# Designing a minibinder against an actinomycete cupin protein

The target was a cupin domain-containing protein from Actinomycetes.

Target sequence: MEIIRGRVPDTPTQERTGPFTGTAWGDHLLNTDDVAMSTVYFAPGARTFWHHHERGQLLTITSGEGLVVSRDGTVARVRAGDMVWTRPGEQHWHGACHDSFMAHTSTTLGATTWLEEVSCPDYTHANDGVTAE

Starting binder sequence: MKIYKVEVNEESGDIIFVAKSDDGTVNAALLDKDGNMFLVEEFDILGVPPDEVTEDVLEELVEEGKILSWRELDDDQ

Backbone model:
């Protein structure tokens, strides 16, 4: 059994330079053969590349507002308190809305396969779609 | 986009991020030692509204002992 206490004061939050667009940071929480856990913070407009996970990924949104987009056409706004389950092999991306920071904890099961970057026009299209609602 | 990372003091471990977009939009957030992020919308956490934060203001805050340090994050992504 392993208890995760949150940020350790003498372990600084790390800047994440790839595969992310925009400015993001993260804290590693757990890394085993079966599960990886981290907290990720996205500046406004920052987002992951397209990707998928061998056995799925759970996101728990802890702060701010973000968006999640799936290759199946799903575009959704997410906010603190929401959780997102991406199925094994489901190609998706996620990040902050253009006018908010966003933070989430991720629980990733199995290996991650990173795909292409999300272009600025594609990001803007998705963000405008959920903001107009 | 310009993002400032502000280290407030050693006791709290709080970090404040101030993001200034090219279109004039300003966003700020506080990240506490436990990993919680609080959006700073209209509150003046640094004693200065987020849209009034500049490098000169941040240097004054360091000189006054109100924050520990600051830096501009790399935005070449």
């Amino acid at each position: 059994m392993e208890i995760i206490r949150g940020r350790v004061p003498d372990t600084p939050t790390q800047e994440r330079t790839g595969p992310f667009t925009g400015t993001a940071w993260g804290d590693h929480l757990l890394n085993t053969d079966d599960v990886a856990m981290s907290t990720v913070y996205f500046a406004p407009g920052a987002r992951t590349f397209w990707h998928h996970h061998e056995r799925g990924q759970l996101l728990t949104i802890t702060s701010g507002e973000g968006l999640v987009v799936s290759r199946d056409g799903t575009v959704a706004r997410v906010r603190a308190g929401d959780m997102v389950w991406t199925r094994p092999g489901e190609q998706h991306w996620h990040g902050a809305c253009h006018d908010s920071f966003m933070a989430h904890t991720s629980t990733t099961l199995g290996a991650t396969t990173w795909l292409e970057e999300v272009s600025c026009p594609d990001y803007t299209h998705a963000n405008d779609g959920v903001t107009a609602e | 986009m310009k993002i400032y990372k502000v280290e407030v003091n050693e006791e709290s471990g709080d970090i404040i991020f101030v993001a200034k977009s090219d279109d004039g939009t300003v966003n700020a957030a506080l990240l506490d030692k436990d990993g919680n992020m609080f959006l700073v919308e209209e509150f003046d956490i640094l004693g200065v509204p987020p849209d009034e934060v500049t490098e000169d203001v941040l240097e004054e805050l360091v000189e006054e002992g109100k924050i520990l340090s600051w830096r501009e994050l790399d935005d070449d992504q």

All structures and effects on binding described here were computed, not measured.

## The binder's tail and nearby strands

Trial 1 put glycine in place of Ala29 and asparagine in place of Gln77, and the predicted interaction with the target was strengthened. The starting binder had no reliable placement on the target, whereas this variant did. Gly29, in the third strand, grazed the target's Phe101, and Asn77, at the tail, found no lasting partner. Such sparse contacts did not explain the gain, but the variant became the working design.

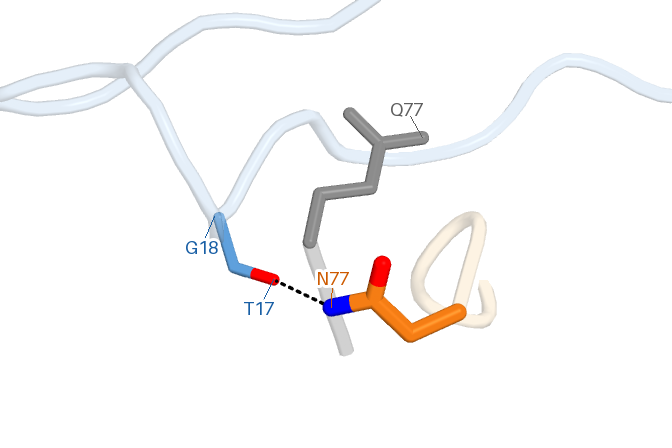
Asparagine in place of Gln77 near the target's Thr17 and Gly18, with the old binder overlaid on the new pose, the old side chain gray, the new one orange and target residues blue. The close-ups each come from a single predicted structure, whose polar contacts are dashed; only those that persist from model to model count as bonds in the text.

Trial 2 tried asparagine in place of Asp34 and tyrosine in place of Asp75, which would probably compromise binding. Asp34 had brushed the target's Arg7, while Asp75 lay against the target's Glu15 and made a backbone hydrogen bond to its Gln14. The variant could not be placed with confidence, leaving the cause unclear, and it was dropped.

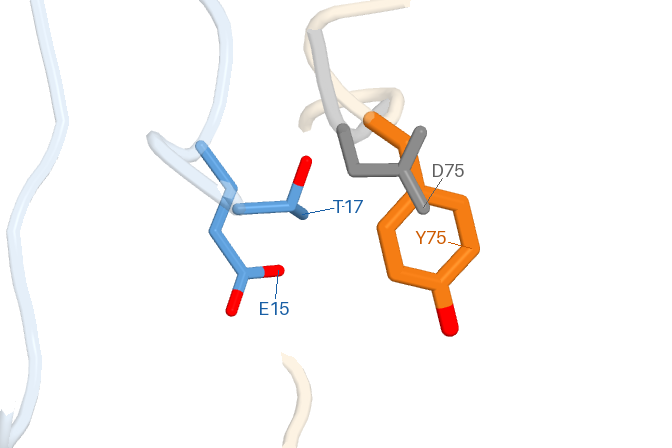
Tyrosine in place of Asp75, with the target's Glu15 and Thr17.

## The surface around the target's Trp25

In trial 3, isoleucine in place of Leu31 and tyrosine in place of Leu73 boosted predicted affinity. Ile31 kept leucine's contact with the target's Tyr41 and also reached its Arg7. Leu73 had rested on the target's Thr13, Gln14 and Trp25. Tyr73 lay against Glu15, Thr23 and Trp25 instead, and hydrogen-bonded to Trp25. A ring tipped with a hydroxyl plausibly suited this partly aromatic, partly polar surface.

The whole binder also shifted. Its Phe17 met the target's Phe101, its Met1 and Ala19 settled on the target's Pro44, and Met1 and Lys5 gave up earlier contacts. Neither mutation could be credited alone, and both were kept.

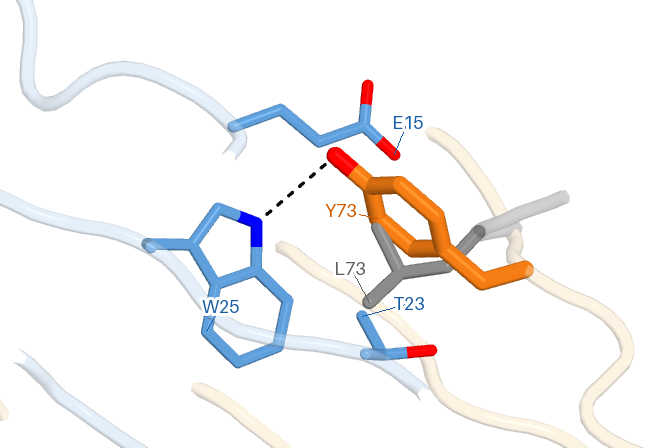
Tyrosine in place of Leu73 beside the target's Glu15, Thr23 and Trp25, with the old binder overlaid on the new pose.

Trial 4 introduced arginine in place of Lys5 and glutamate in place of Lys33, and computed affinity improved greatly over the working design. Lys5 had only skimmed the target's Thr13 and Trp25. Arg5 hydrogen-bonded to the Thr13 backbone and leaned on Trp25, as a flat, hydrogen-donating guanidinium group can. Glu33 stayed as loosely associated with the target's Arg7 as lysine had been, though its negative charge may have suited that neighbour better. The binder's Ile15 also gained contact with the target's Thr13. Both mutations were carried forward.

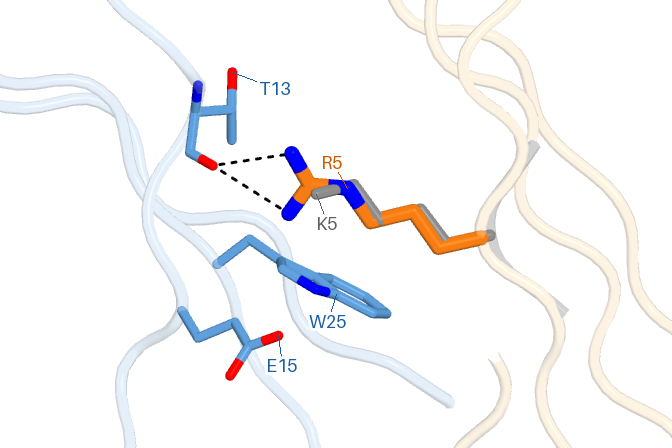
Arginine in place of Lys5, with the target's Thr13, Glu15 and Trp25.

## The patch at the target's Arg7 and Tyr41

With tyrosine in place of Ile31 and tryptophan in place of Gly35, the binder of trial 5 was predicted to grip the target far less tightly. Ile31 had nestled against the target's Arg7 and Tyr41, and Gly35 had lightly touched both. No dependable pose emerged. The large rings may have overcrowded the patch, and neither was retained.

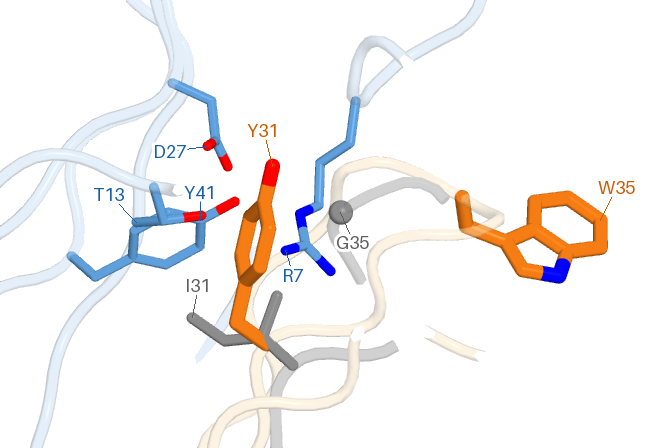
Tyrosine in place of Ile31 and tryptophan in place of Gly35, overlaid on the earlier pose near the target's Arg7 and Tyr41.

Trial 6, with isoleucine in place of Asp34 and aspartate in place of Gly35, was a strongly affinity-reducing change in the model. Asp34 had made only glancing contact with the target's Gly6 and Arg7, and the variant had no convincing placement. Since this trial and the previous one both replaced Gly35, that spot may have lacked room for a side chain, though neither tested it alone. The working design stood.

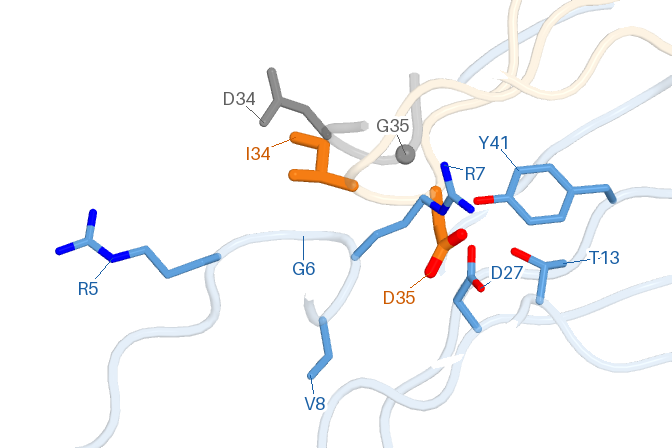
Isoleucine in place of Asp34 and aspartate in place of Gly35, overlaid on the earlier pose near the target's Gly6, Arg7 and Tyr41.

Once trial 7 had put serine in place of Ile15, valine in place of Phe17 and aspartate in place of Ile31, the predicted interaction was severely undermined. The old residues had covered the target's Thr13, its Trp25 and Phe101, and its Arg7 and Tyr41, respectively. Each replacement offered less nonpolar surface, which may explain why the pose became uncertain. All were discarded.

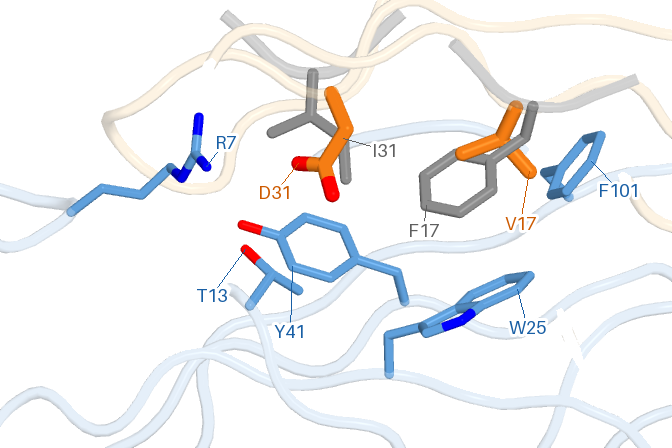
Valine in place of Phe17 and aspartate in place of Ile31, overlaid on the earlier pose with the target's Arg7, Trp25, Tyr41 and Phe101.

Trial 8 used tyrosine in place of Asn27 and tryptophan in place of Ile31, which would be expected to weaken binding greatly. Asn27 had sat against the target's Pro44 and Phe101, and the variant could not be positioned reliably. With tyrosine, aspartate and tryptophan all appearing at position 31 in much weaker designs, a medium aliphatic residue seemed the best fit, although other mutations always came along. Asn27 and Ile31 stayed.

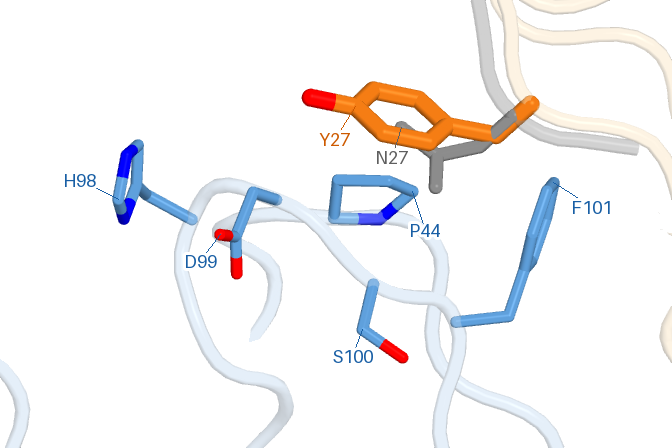
Tyrosine in place of Asn27, overlaid on the earlier pose near the target's Pro44, Asp99 and Phe101.

## The binder's sheet and loops

In trial 9, tyrosine in place of Arg5, leucine in place of Met37 and histidine in place of Leu39 sharply compromised predicted affinity. Met37 had spread across the target's Tyr41, Ser63, Phe101 and Ala103, with a backbone hydrogen bond to Ser63, and Leu39 also rested on Phe101. Branched leucine may have fitted less well than flexible methionine, histidine added polarity, and tyrosine was unlikely to reproduce Arg5's bond to the target's Thr13. With no trustworthy pose, these effects could not be separated, and the variant was set aside.

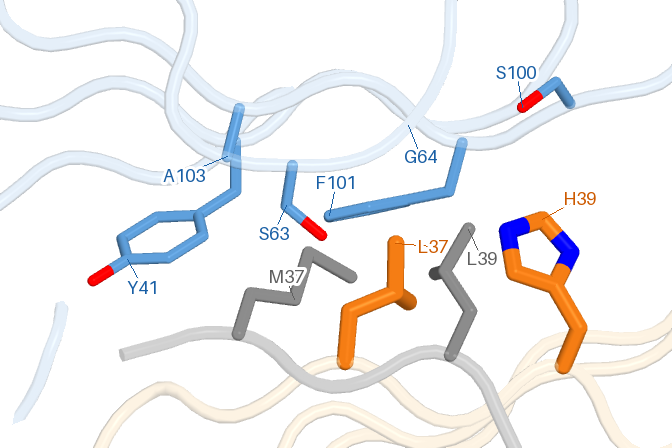
Leucine in place of Met37 and histidine in place of Leu39, with the target's Tyr41, Ser63, Phe101 and Ala103.

Trial 10 placed tyrosine at Ile15 and valine at Glu33, and computed affinity declined steeply relative to the working design. No clear binding position remained. Tyrosine may have been too bulky where isoleucine met the target's Thr13, and valine removed a negative charge near the target's Arg7. Neither mutation was kept.

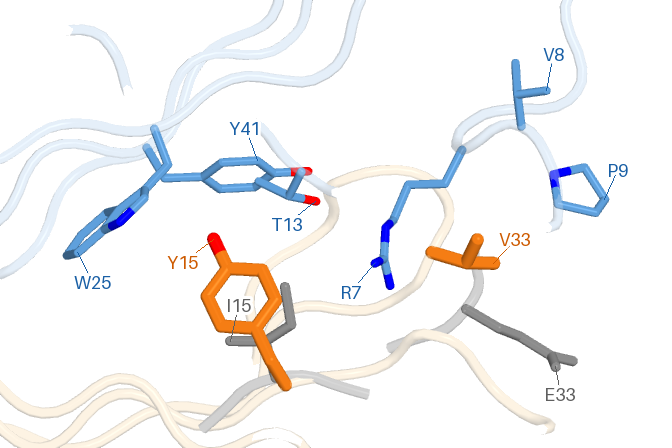
Tyrosine in place of Ile15 and valine in place of Glu33, overlaid on the earlier pose near the target's Arg7 and Thr13.

Trial 11 restored lysine in place of Glu33 and glutamine in place of Asn77, and this form was predicted to hold the target much less tightly. Lys33 still only grazed the target's Arg7. Asn77 had by then come to rest on the target's Thr21, whereas Gln77 merely brushed its Arg47 and Cys120. The binder's Ile15 also lost the contact with the target's Thr13 that had arrived in trial 4. This hinted that the charge at position 33 mattered despite its faint contact, though the tail mutation could have contributed. The reversions were rejected.

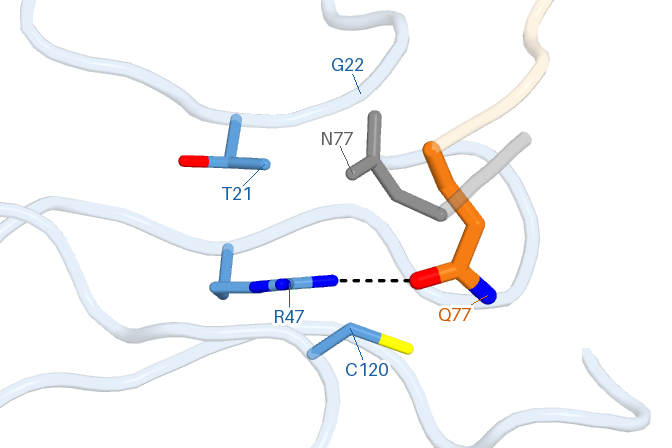
Glutamine in place of Asn77, with the target's Thr21, Arg47 and Cys120.

## The binder's fifth strand

Glutamine in place of Asn27 and serine in place of Tyr73, in trial 12, made a change predicted to reduce affinity greatly. Tyr73 had been hydrogen-bonding to the target's Glu15 and Trp25 while lying against them and Thr23. Serine has a hydroxyl but lacks the ring and the reach, and glutamine lengthened the side chain beside the target's Pro44 and Phe101. The variant had no well-defined pose and was dropped.

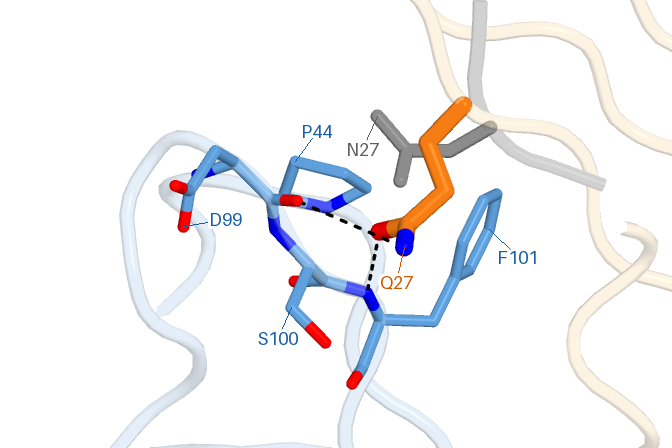
Glutamine in place of Asn27, with the target's Pro44, Asp99 and Phe101.

Once trial 13 had put methionine in place of Ala19, phenylalanine in place of Tyr73 and glutamate in place of Asp75, the modelled interaction was much weaker. Ala19 had fitted against the target's Pro44 and Phe101. Asp75 had touched the target's Gly22 and hydrogen-bonded to its Thr23, backbone included. Longer side chains may have upset both fits, and phenylalanine lacked Tyr73's hydroxyl. No firm placement was found, and the working design was unchanged.

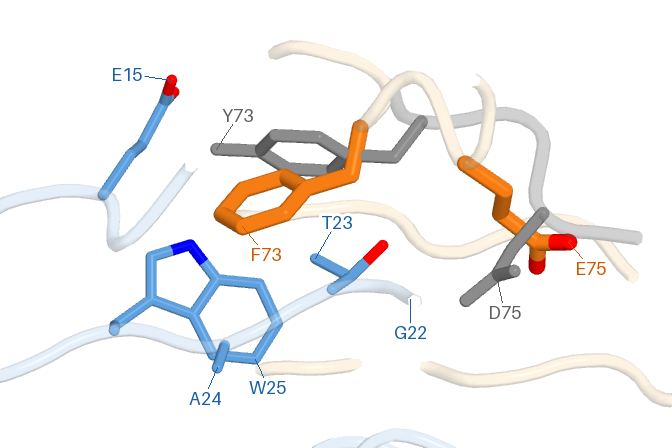
Phenylalanine in place of Tyr73 and glutamate in place of Asp75, overlaid on the earlier pose with the target's Glu15, Gly22, Thr23 and Trp25.

Trial 14 tried asparagine in place of Asp32 and arginine in place of Tyr73, which would probably impair binding severely. Asp32 had bonded to the target's Arg7 through its backbone, which asparagine could in principle do too, though without the complementary charge. Arginine might have paired with the target's Glu15, but no credible pose resulted and the variant was discarded. Taken together, the variants at position 73 suggested that both ring and hydroxyl were useful, without isolating either.

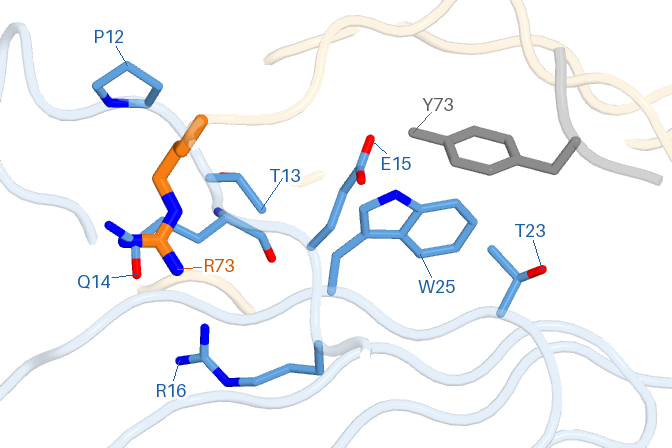
Arginine in place of Tyr73, overlaid on the earlier pose near the target's Glu15, Thr23 and Trp25.

## The binder's first strands and outer loops

In trial 15, valine in place of Ile3, asparagine in place of Gly13 and leucine in place of Phe17 raised predicted affinity. Val3 kept isoleucine's contact with the target's Trp25 but no longer reached its Thr23. Asn13 preserved a backbone hydrogen bond to the target's Arg7 and added a bond to the backbone of its Pro9, a possible source of the gain. Leu17 still spanned the target's Trp25 and Phe101, so a ring was evidently unnecessary there, though the valine of trial 7 may have been too short. All three mutations entered the working design.

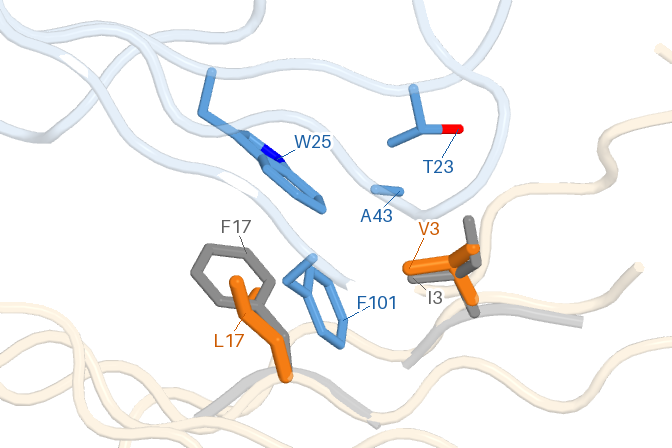
Valine in place of Ile3 and leucine in place of Phe17, with the target's Thr23, Trp25, Ala43 and Phe101.

Trial 16 brought tyrosine in place of Asp34, valine in place of Phe43 and isoleucine in place of Asn77, and computed affinity improved over the working design. Tyr34, like aspartate, only skimmed the target's Gly6 and Arg7, so a negative charge there appeared dispensable. Neither residue at position 43 held steady contact with the target. Ile77 lay on the target's Gly45, whereas asparagine had lain on its Thr21. Elsewhere, the binder's Asn13 gained a hydrogen bond to the backbone of the target's Val8, and Asp75 settled against the target's Thr23. The gain could not be traced to one mutation, and all were kept.

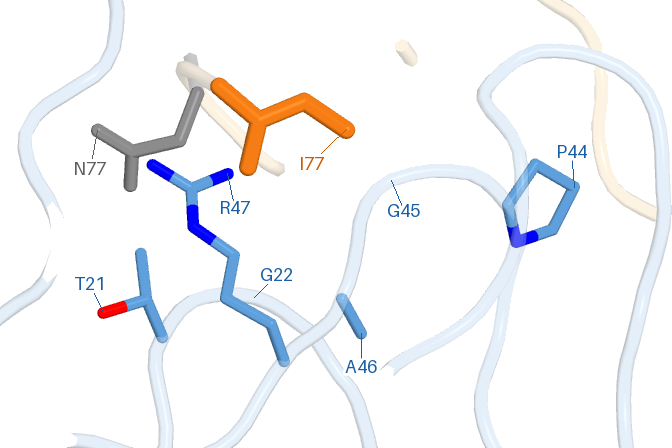
Isoleucine in place of Asn77, with the target's Thr21, Gly45 and Arg47.

## What this target wants from a binder

The design from trial 16 was the best overall, with a confidently modelled interface and far better predicted binding than the start.

Final binder sequence: MKVYRVEVNEESNDIILVAKSDDGTVNAGLIDEYGNMFLVEEVDILGVPPDEVTEDVLEELVEEGKILSWREYDDDI

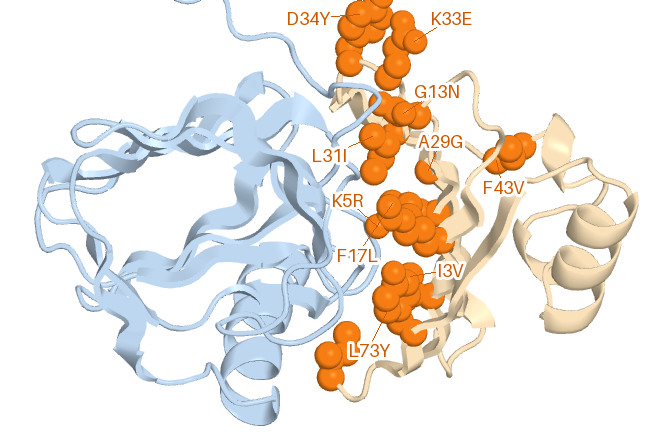
The whole final complex, with the target pale blue, the binder pale orange and side chains that differ from the start as orange spheres.

The predictions favored mostly aliphatic side chains over the target's aromatic residues. The binder's Val3 and Leu17 covered Trp25, its Leu17, Met37 and Leu39 covered Phe101, and its Ile31 and Met37 covered Tyr41. Compact Ala19 and Asn27 suited the target's Pro44 and Phe101, with Asn27 also bonding to the backbone of the target's Asp99. The binder's Ile15 rested on the target's Thr13, and its Gly35 made a backbone hydrogen bond to the target's Tyr41.

Around this core, the predictions favored polar groups of the right reach. The binder's Arg5 bonded to the backbone of the target's Thr13, Tyr73 to its Glu15 and Trp25, and Asp75 to its Thr23, while Arg71 formed a salt bridge with Glu15. The binder's Asn13 and the backbone of Asp32 held the target's Arg7 loop, with acidic Glu33 nearby.

The predictions disfavored designs with rings or charge at binder position 31, side chains at 35, larger residues at 15, 19, 27 or 75, loss of the negative charge at 33, or replacement of Arg5, Met37, Leu39 or Tyr73. Because every trial combined mutations, each of these preferences remained an inference.